Researcher: The target is a GH16 domain-containing protein from Thiothrix.

Target sequence: MCGAELITSNSFKTFKHSRIDARVKIPGNADGFSAFWLLGNGTGDQSWPKTGEIDIFEFVNNGKENGIPFFTVHWYGTNCPLKQCQKTISPTPVANYTKDFHVWSFTRNANEINVSIDGKLWSRITRQELAAIGGNYDVIFNEPMHLRLDLSSGGVWANDPLRNAEEGDLIFDYVRVWSSN

Starting minibinder: MDPEIFLISVRGNRFKVRSDAKDSEIEYPEEGVAVVTLIDDDDSKMRFRIEVDDDGDLSIYRLRN

Predicted starting complex, target first:
Amino acid sequence: MCGAELITSNSFKTFKHSRIDARVKIPGNADGFSAFWLLGNGTGDQSWPKTGEIDIFEFVNNGKENGIPFFTVHWYGTNCPLKQCQKTISPTPVANYTKDFHVWSFTRNANEINVSIDGKLWSRITRQELAAIGGNYDVIFNEPMHLRLDLSSGGVWANDPLRNAEEGDLIFDYVRVWSSN
Amino acid sequence: MDPEIFLISVRGNRFKVRSDAKDSEIEYPEEGVAVVTLIDDDDSKMRFRIEVDDDGDLSIYRLRN
Repeated sequence: MCGAELITSNSFKTFKHSRIDARVKIPGNADGFSAFWLLGNGTGDQSWPKTGEIDIFEFVNNGKENGIPFFTVHWYGTNCPLKQCQKTISPTPVANYTKDFHVWSFTRNANEINVSIDGKLWSRITRQELAAIGGNYDVIFNEPMHLRLDLSSGGVWANDPLRNAEEGDLIFDYVRVWSSN
Repeated sequence: MDPEIFLISVRGNRFKVRSDAKDSEIEYPEEGVAVVTLIDDDDSKMRFRIEVDDDGDLSIYRLRN
């Protein structure tokens, strides 16, 4: 099975206030897998991490059958190594996400970013929590970002030699994005 | 094989698709809809329907067969 990803343009509907629902089955044995994430719209003098990143979930197998998903945000900060700050949240899994499809629901608004799994809150970072660790929600996370989405995790292309789809099959059933600017 | 990038346009919105498929086909069956078919080395196919509605909301569905 070949690999494929979709990348929205910087001008597409600018996901400032948004909801994303995705019905996804995590491929088994995947390490560093991320089904979808948001990148800031960098132009001119600004580049990553000044533009920011939201990894709605990353999946790390670590040689385990039922790996662990992580929620991560990235921002620019002079107090961090290489000026690359991040915050990762990894609540204890309540299911083996590699065995069946689950609906991951992402919400971003003026005050917080959150992710729910099958209607239950999984990860959250608020404006206040980010400020407490040196971030500024308004600079990055209250700004337009664009989406990258894996249409298929099959195939072995140049970006990740450890990336595998255990079943070589459907990564997602559907993705729906709602936003208001 | 190096991934290739091709462009699609749906309701005036440009998207990039990056894939290491052997071949690809893009169809526009109606306004606001693109169907992408990726063709693997063994000629098996994966198909995706990409929709942008009048409100600009994006939906993507994996199509069977």

Modeller: All structures and binding outcomes here are computed predictions, not measurements.

Researcher: Step 1 is F15R+I60R. Binder F15 rests on target L6, T8 and F12, while I60 touches target L149 and F172 and pairs backbones with V175. Does this weaken or strengthen the predicted association?

Modeller: It weakens it greatly, leaving no reliable pose. Burying charges against these largely nonpolar surfaces is probably costly, though either edit could be responsible. The starting design remains the incumbent.

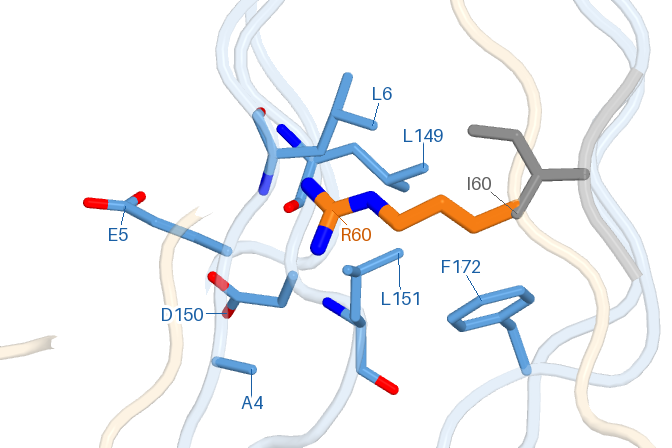
I60R laid onto the incumbent's pose near target L6, L149 and F172, with the old side chain gray, the new one orange and target residues blue. Here and below, any dashes link polar atoms that lie close in one sampled model; the discussion ignores those that don't recur across predictions.

Researcher: Step 2 is R14D+S59D. Binder R14 makes a backbone hydrogen bond to target S9, and S59 grazes target V175 and R176. Does this improve complementarity?

Modeller: Yes, predicted binding improves, and this becomes the incumbent. D14 adds backbone pairing with target S9, and binder D20 settles against target G155 and V156, though binder R62 leaves target L170. D59 still only grazes its neighbours. Better strand pairing may help, as may negative charge near target R176, but neither edit is tested alone.

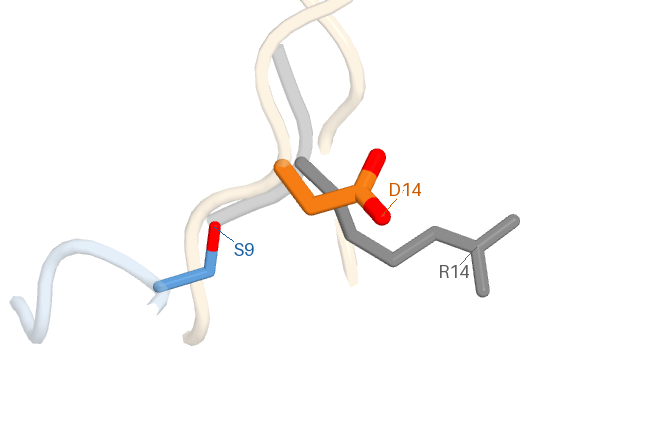
R14D beside target S9.

Researcher: Step 3 is K16I+V17I. Binder K16 pairs backbones with target I7, and V17 brushes target E5. Better binder, worse or equivalent?

Modeller: Equivalent in the prediction, so the incumbent stays. I16 keeps the pairing, both it and binder R18 now lean on target I7, and I17 brushes target E5 and L6. Isoleucine suits strands, but the extra contact brings no evident gain.

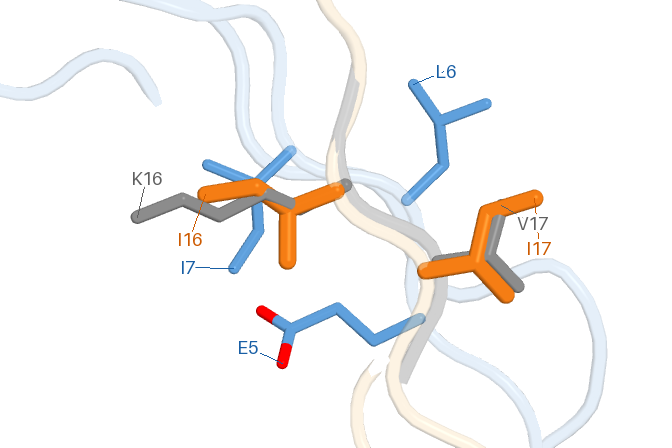
K16I+V17I alongside target E5, L6 and I7.

Researcher: Step 4 is S9T+M46L. Binder S9 has no lasting target contact, and M46 lies against target S152. Does this weaken binding?

Modeller: No, it is predicted to strengthen it, and both edits join the incumbent. T9 makes no lasting contact either, and L46 only skims target M1, A4, S152 and F172, so contacts don't explain the gain. Threonine's preference for strands or leucine's lower flexibility might steady the binder.

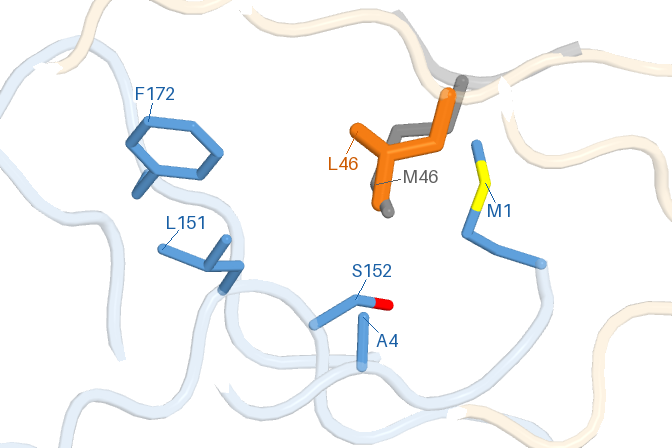
M46L among target M1, A4, S152 and F172.

Researcher: Step 5 is V17R+G56H. Binder V17 brushes target E5 and L6, and G56 brushes target F12. Say whether this raises binding.

Modeller: It doesn't; predicted binding falls sharply, with no dependable pose. Arginine may fit poorly where valine and isoleucine are tolerated, or position 56 may need glycine's small size and backbone freedom.

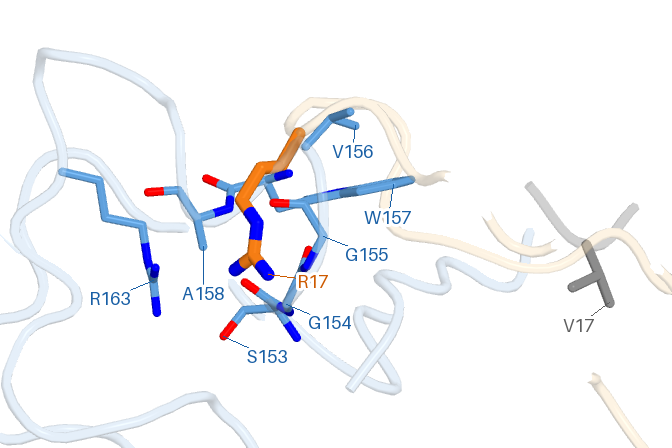
V17R laid onto the incumbent's pose near target G155, V156 and W157.

Researcher: Step 6 is D20K+D57N. Binder D20 hydrogen-bonds to the backbone of target G3 and V156 and nestles against G155, V156 and W157. Binder D57 touches target W178 and bonds to the S179 backbone. Is the association weaker or stronger?

Modeller: Weaker in the model, so the incumbent holds. K20 merely grazes target G3, and N57 keeps W178 but loses the S179 bond. Binder P3, R18 and L38 also lose contacts. Aspartate can accept hydrogen bonds from backbone amides, which lysine's side chain cannot, and that may explain the loss at 20.

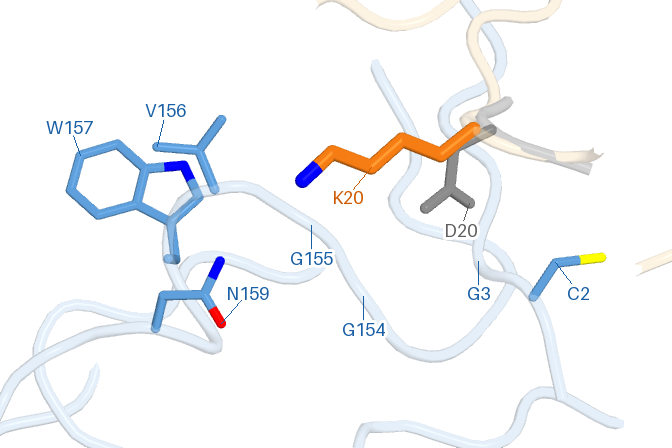
D20K near target G3, G155, V156 and W157.

Researcher: Step 7 is F15Y+D20H. Binder F15 covers target L6, T8 and F12, and D20 bridges target G3 and the G155 to W157 stretch. Does complementarity improve?

Modeller: No, predicted binding worsens. Y15 retains only target T8, H20 hardly reaches G3, and binder N13 loses target F12. The added hydroxyl may not suit the nonpolar patch, and histidine seems unable to reproduce aspartate's bridge.

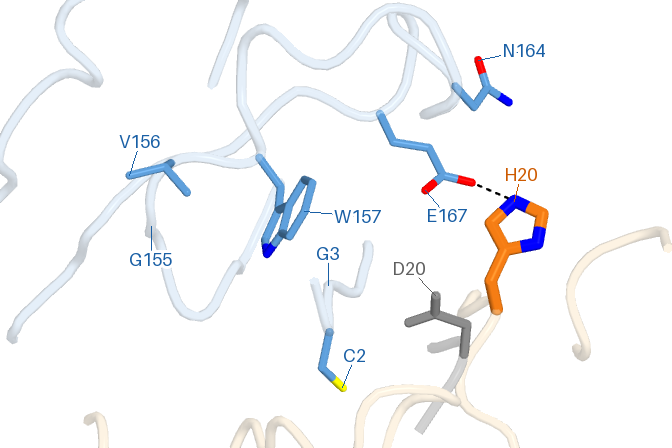
D20H near target G3, V156 and W157.

Researcher: Step 8 is L46K+L58P. Binder L46 skims target M1, A4, S152 and F172. Binder L58 sits on target F12 and V177, pairing backbones with the latter. Better, worse or equivalent?

Modeller: A worse binder, as predicted here, even though K46 gains a salt bridge to target D169 and a hydrogen bond to the C2 backbone. P58 keeps a backbone bond to target V177 and trades target F12 for target F15. Proline lacks an amide hydrogen and fits strands poorly, which may outweigh the new bonds.

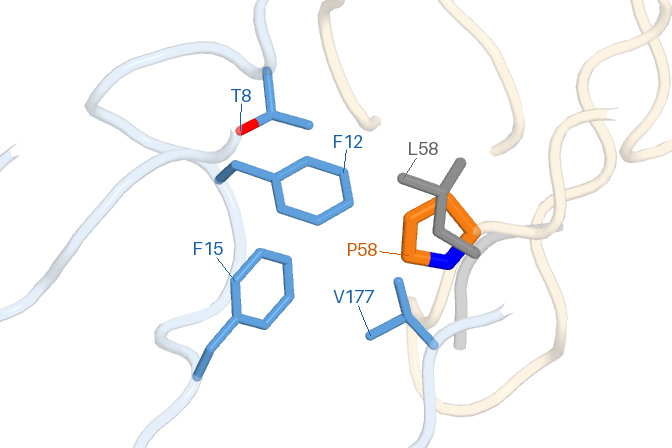
L58P among target T8, F12, F15 and V177.

Researcher: Step 9 is I50F+G56L. Binder I50 contacts target L6, and G56 lightly meets target F12. Does this weaken binding?

Modeller: Yes, severely in the prediction, and no credible pose emerges. Both edits add bulk, so crowding is plausible. Glycine 56 is also replaced in step 5, but a second edit clouds the cause each time.

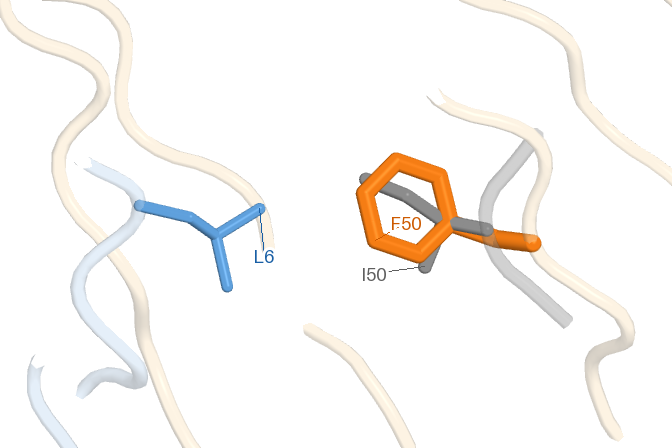
I50F laid onto the incumbent's pose beside target L6.

Researcher: Step 10 is P3F+V17E. Binder P3 lies on target V156 and W157, and V17 grazes target E5 and L6. Does this raise binding?

Modeller: It doesn't; modelled binding drops steeply and the pose is uncertain. With either charge at 17 faring badly, that position may need a nonpolar residue. Losing proline's compact fit on target W157 could also matter.

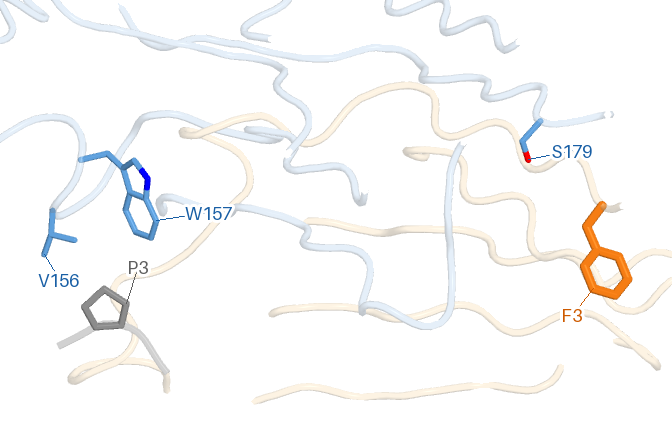
P3F laid onto the incumbent's pose near target V156 and W157.

Researcher: Step 11 is F15Y+R18N. Binder F15 touches target L6, T8 and F12. Binder R18 pairs backbones and forms a salt bridge with target E5, and rests on W157, close to the like-charged R148. Weaker or stronger association?

Modeller: Much weaker, by the prediction. Y15 again keeps only target T8, and N18 keeps only the backbone pairing. Binder D20 also loses its hold on target G155 and its bond to V156. Arginine's charge and reach probably outweigh any repulsion from target R148, though tyrosine may share the blame.

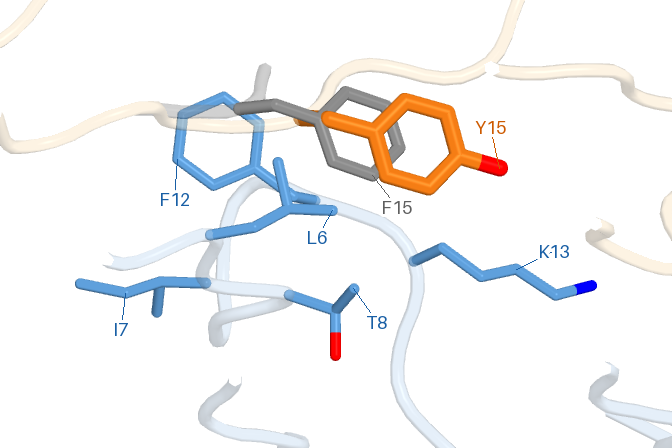
F15Y beside target L6, T8 and F12.

Researcher: Step 12 is K16S+D59Q. Binder K16 pairs backbones with target I7, and D59 skims target V175 and R176. Does complementarity improve?

Modeller: No, computed binding worsens. S16 keeps the pairing and Q59 gains a hydrogen bond to target R176, but binder P3, R18 and D20 lose contacts with target V156, W157 and G3, respectively. The local contacts don't explain this; serine may support the strand less well, or the negative charge at 59 may matter.

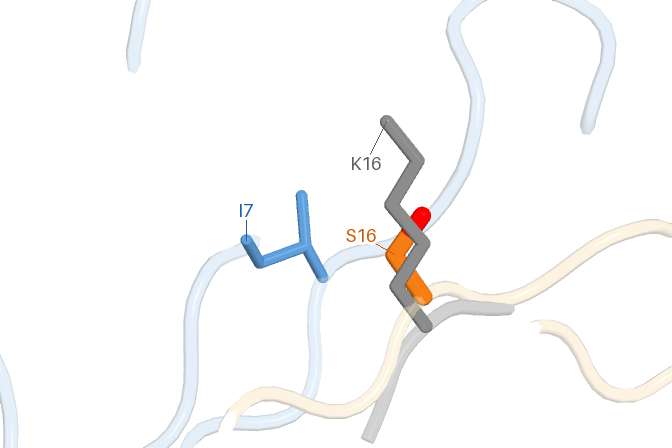
K16S beside target I7.

Researcher: Step 13 is S19T+D20S. Binder S19 bonds to the target G3 backbone and touches A4, while D20 links target G3 with G155, V156 and W157. Better, worse or equivalent?

Modeller: A worse binder in the model. Both new residues bond to target G3, but T19 loses A4 and S20 loses the whole G155 to W157 stretch. Every replacement of D20 forfeits that stretch, suggesting that aspartate's length and charge suit it.

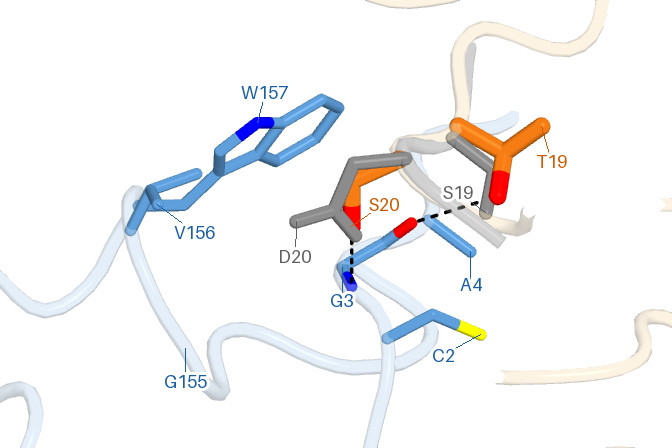
S19T+D20S near target G3, A4, V156 and W157.

Researcher: Step 14 is A21I+L38S. Binder A21 and L38 both press on target C2. Does this weaken binding?

Modeller: Yes, the predicted loss is large. Neither new residue holds a target contact, and binder S19 loses its bond to target G3. A new salt bridge from binder D59 to target R176 doesn't compensate. Isoleucine may be too bulky, and serine too small and polar, to cradle target C2.

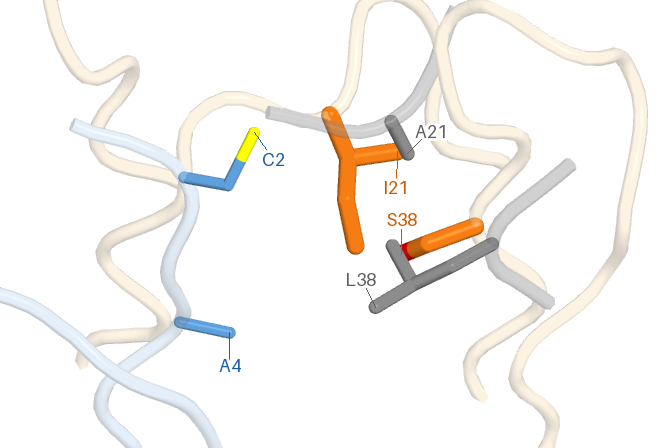
A21I+L38S near target C2 and A4.

Researcher: Step 15 is K16E+I60L. Binder K16 pairs backbones with target I7. Binder I60 sits against target L6, F172 and V175, pairing backbones with V175. Does this raise binding?

Modeller: It doesn't; it lowers predicted binding. Both positions keep their contacts, but binder D14 loses its pairing with target S9 and binder I50 leaves target L6. The cause is unclear, though both edits introduce residues less inclined to form strands.

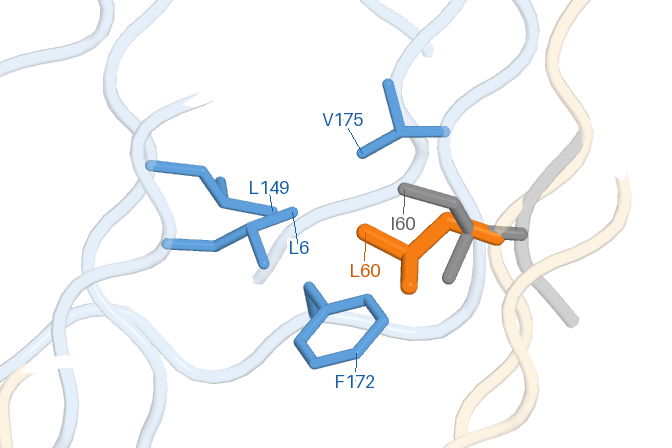
I60L among target L6, L149, F172 and V175.

Researcher: Step 16 is I50W+D57V. Binder I50 touches target L6, and D57 lies on target W178 and bonds to the S179 backbone. Weaker or stronger association?

Modeller: Far weaker in the prediction. W50 still touches target L6 and V57 still touches W178, but the S179 bond is gone, and binder P3, D14 and R18 lose contacts. Together with step 9, this suggests that an aromatic ring at 50 crowds the interface.

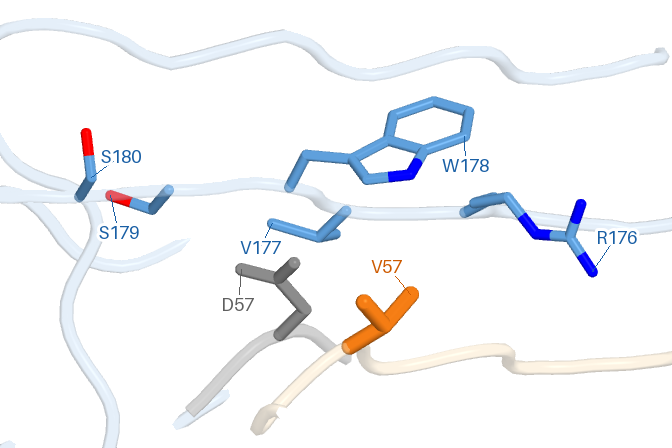
D57V near target W178 and S179.

Researcher: Which design is best overall, and what does this target want?

Modeller: The incumbent from step 4, carrying S9T+R14D+M46L+S59D, is predicted to bind far better than the start, with a confidently modelled interface.

Final sequence: MDPEIFLITVRGNDFKVRSDAKDSEIEYPEEGVAVVTLIDDDDSKLRFRIEVDDDGDLDIYRLRN

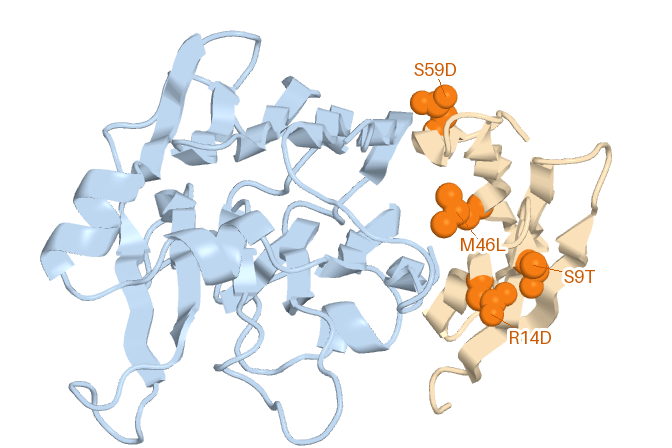
The whole final complex, with the target pale blue, the binder pale orange and the side chains changed from the start as orange spheres.

Modeller: The predictions favor two binder strands pairing with the target's backbone: positions 14, 16 and 18 with target S9, I7 and E5, and positions 58, 60 and 62 with target V177, V175 and D173. Between them, they favor nonpolar binder side chains: F15, I50, L58 and I60 over target L6, F12, F172 and V177, with A21 and L38 around target C2.

The favored polar anchors on the binder are R18 for target E5 and W157, D20 for target G3 and V156, and D57 for target S179. Aspartates at binder 14 and 59, threonine at 9 and leucine at 46 are worth keeping.

The predictions argue against charge at binder 15, 17 or 60, tyrosine at 15, aromatics at 50, proline at 58, and replacing binder D20 or G56. Since the edits all come in pairs, each of these preferences is an inference.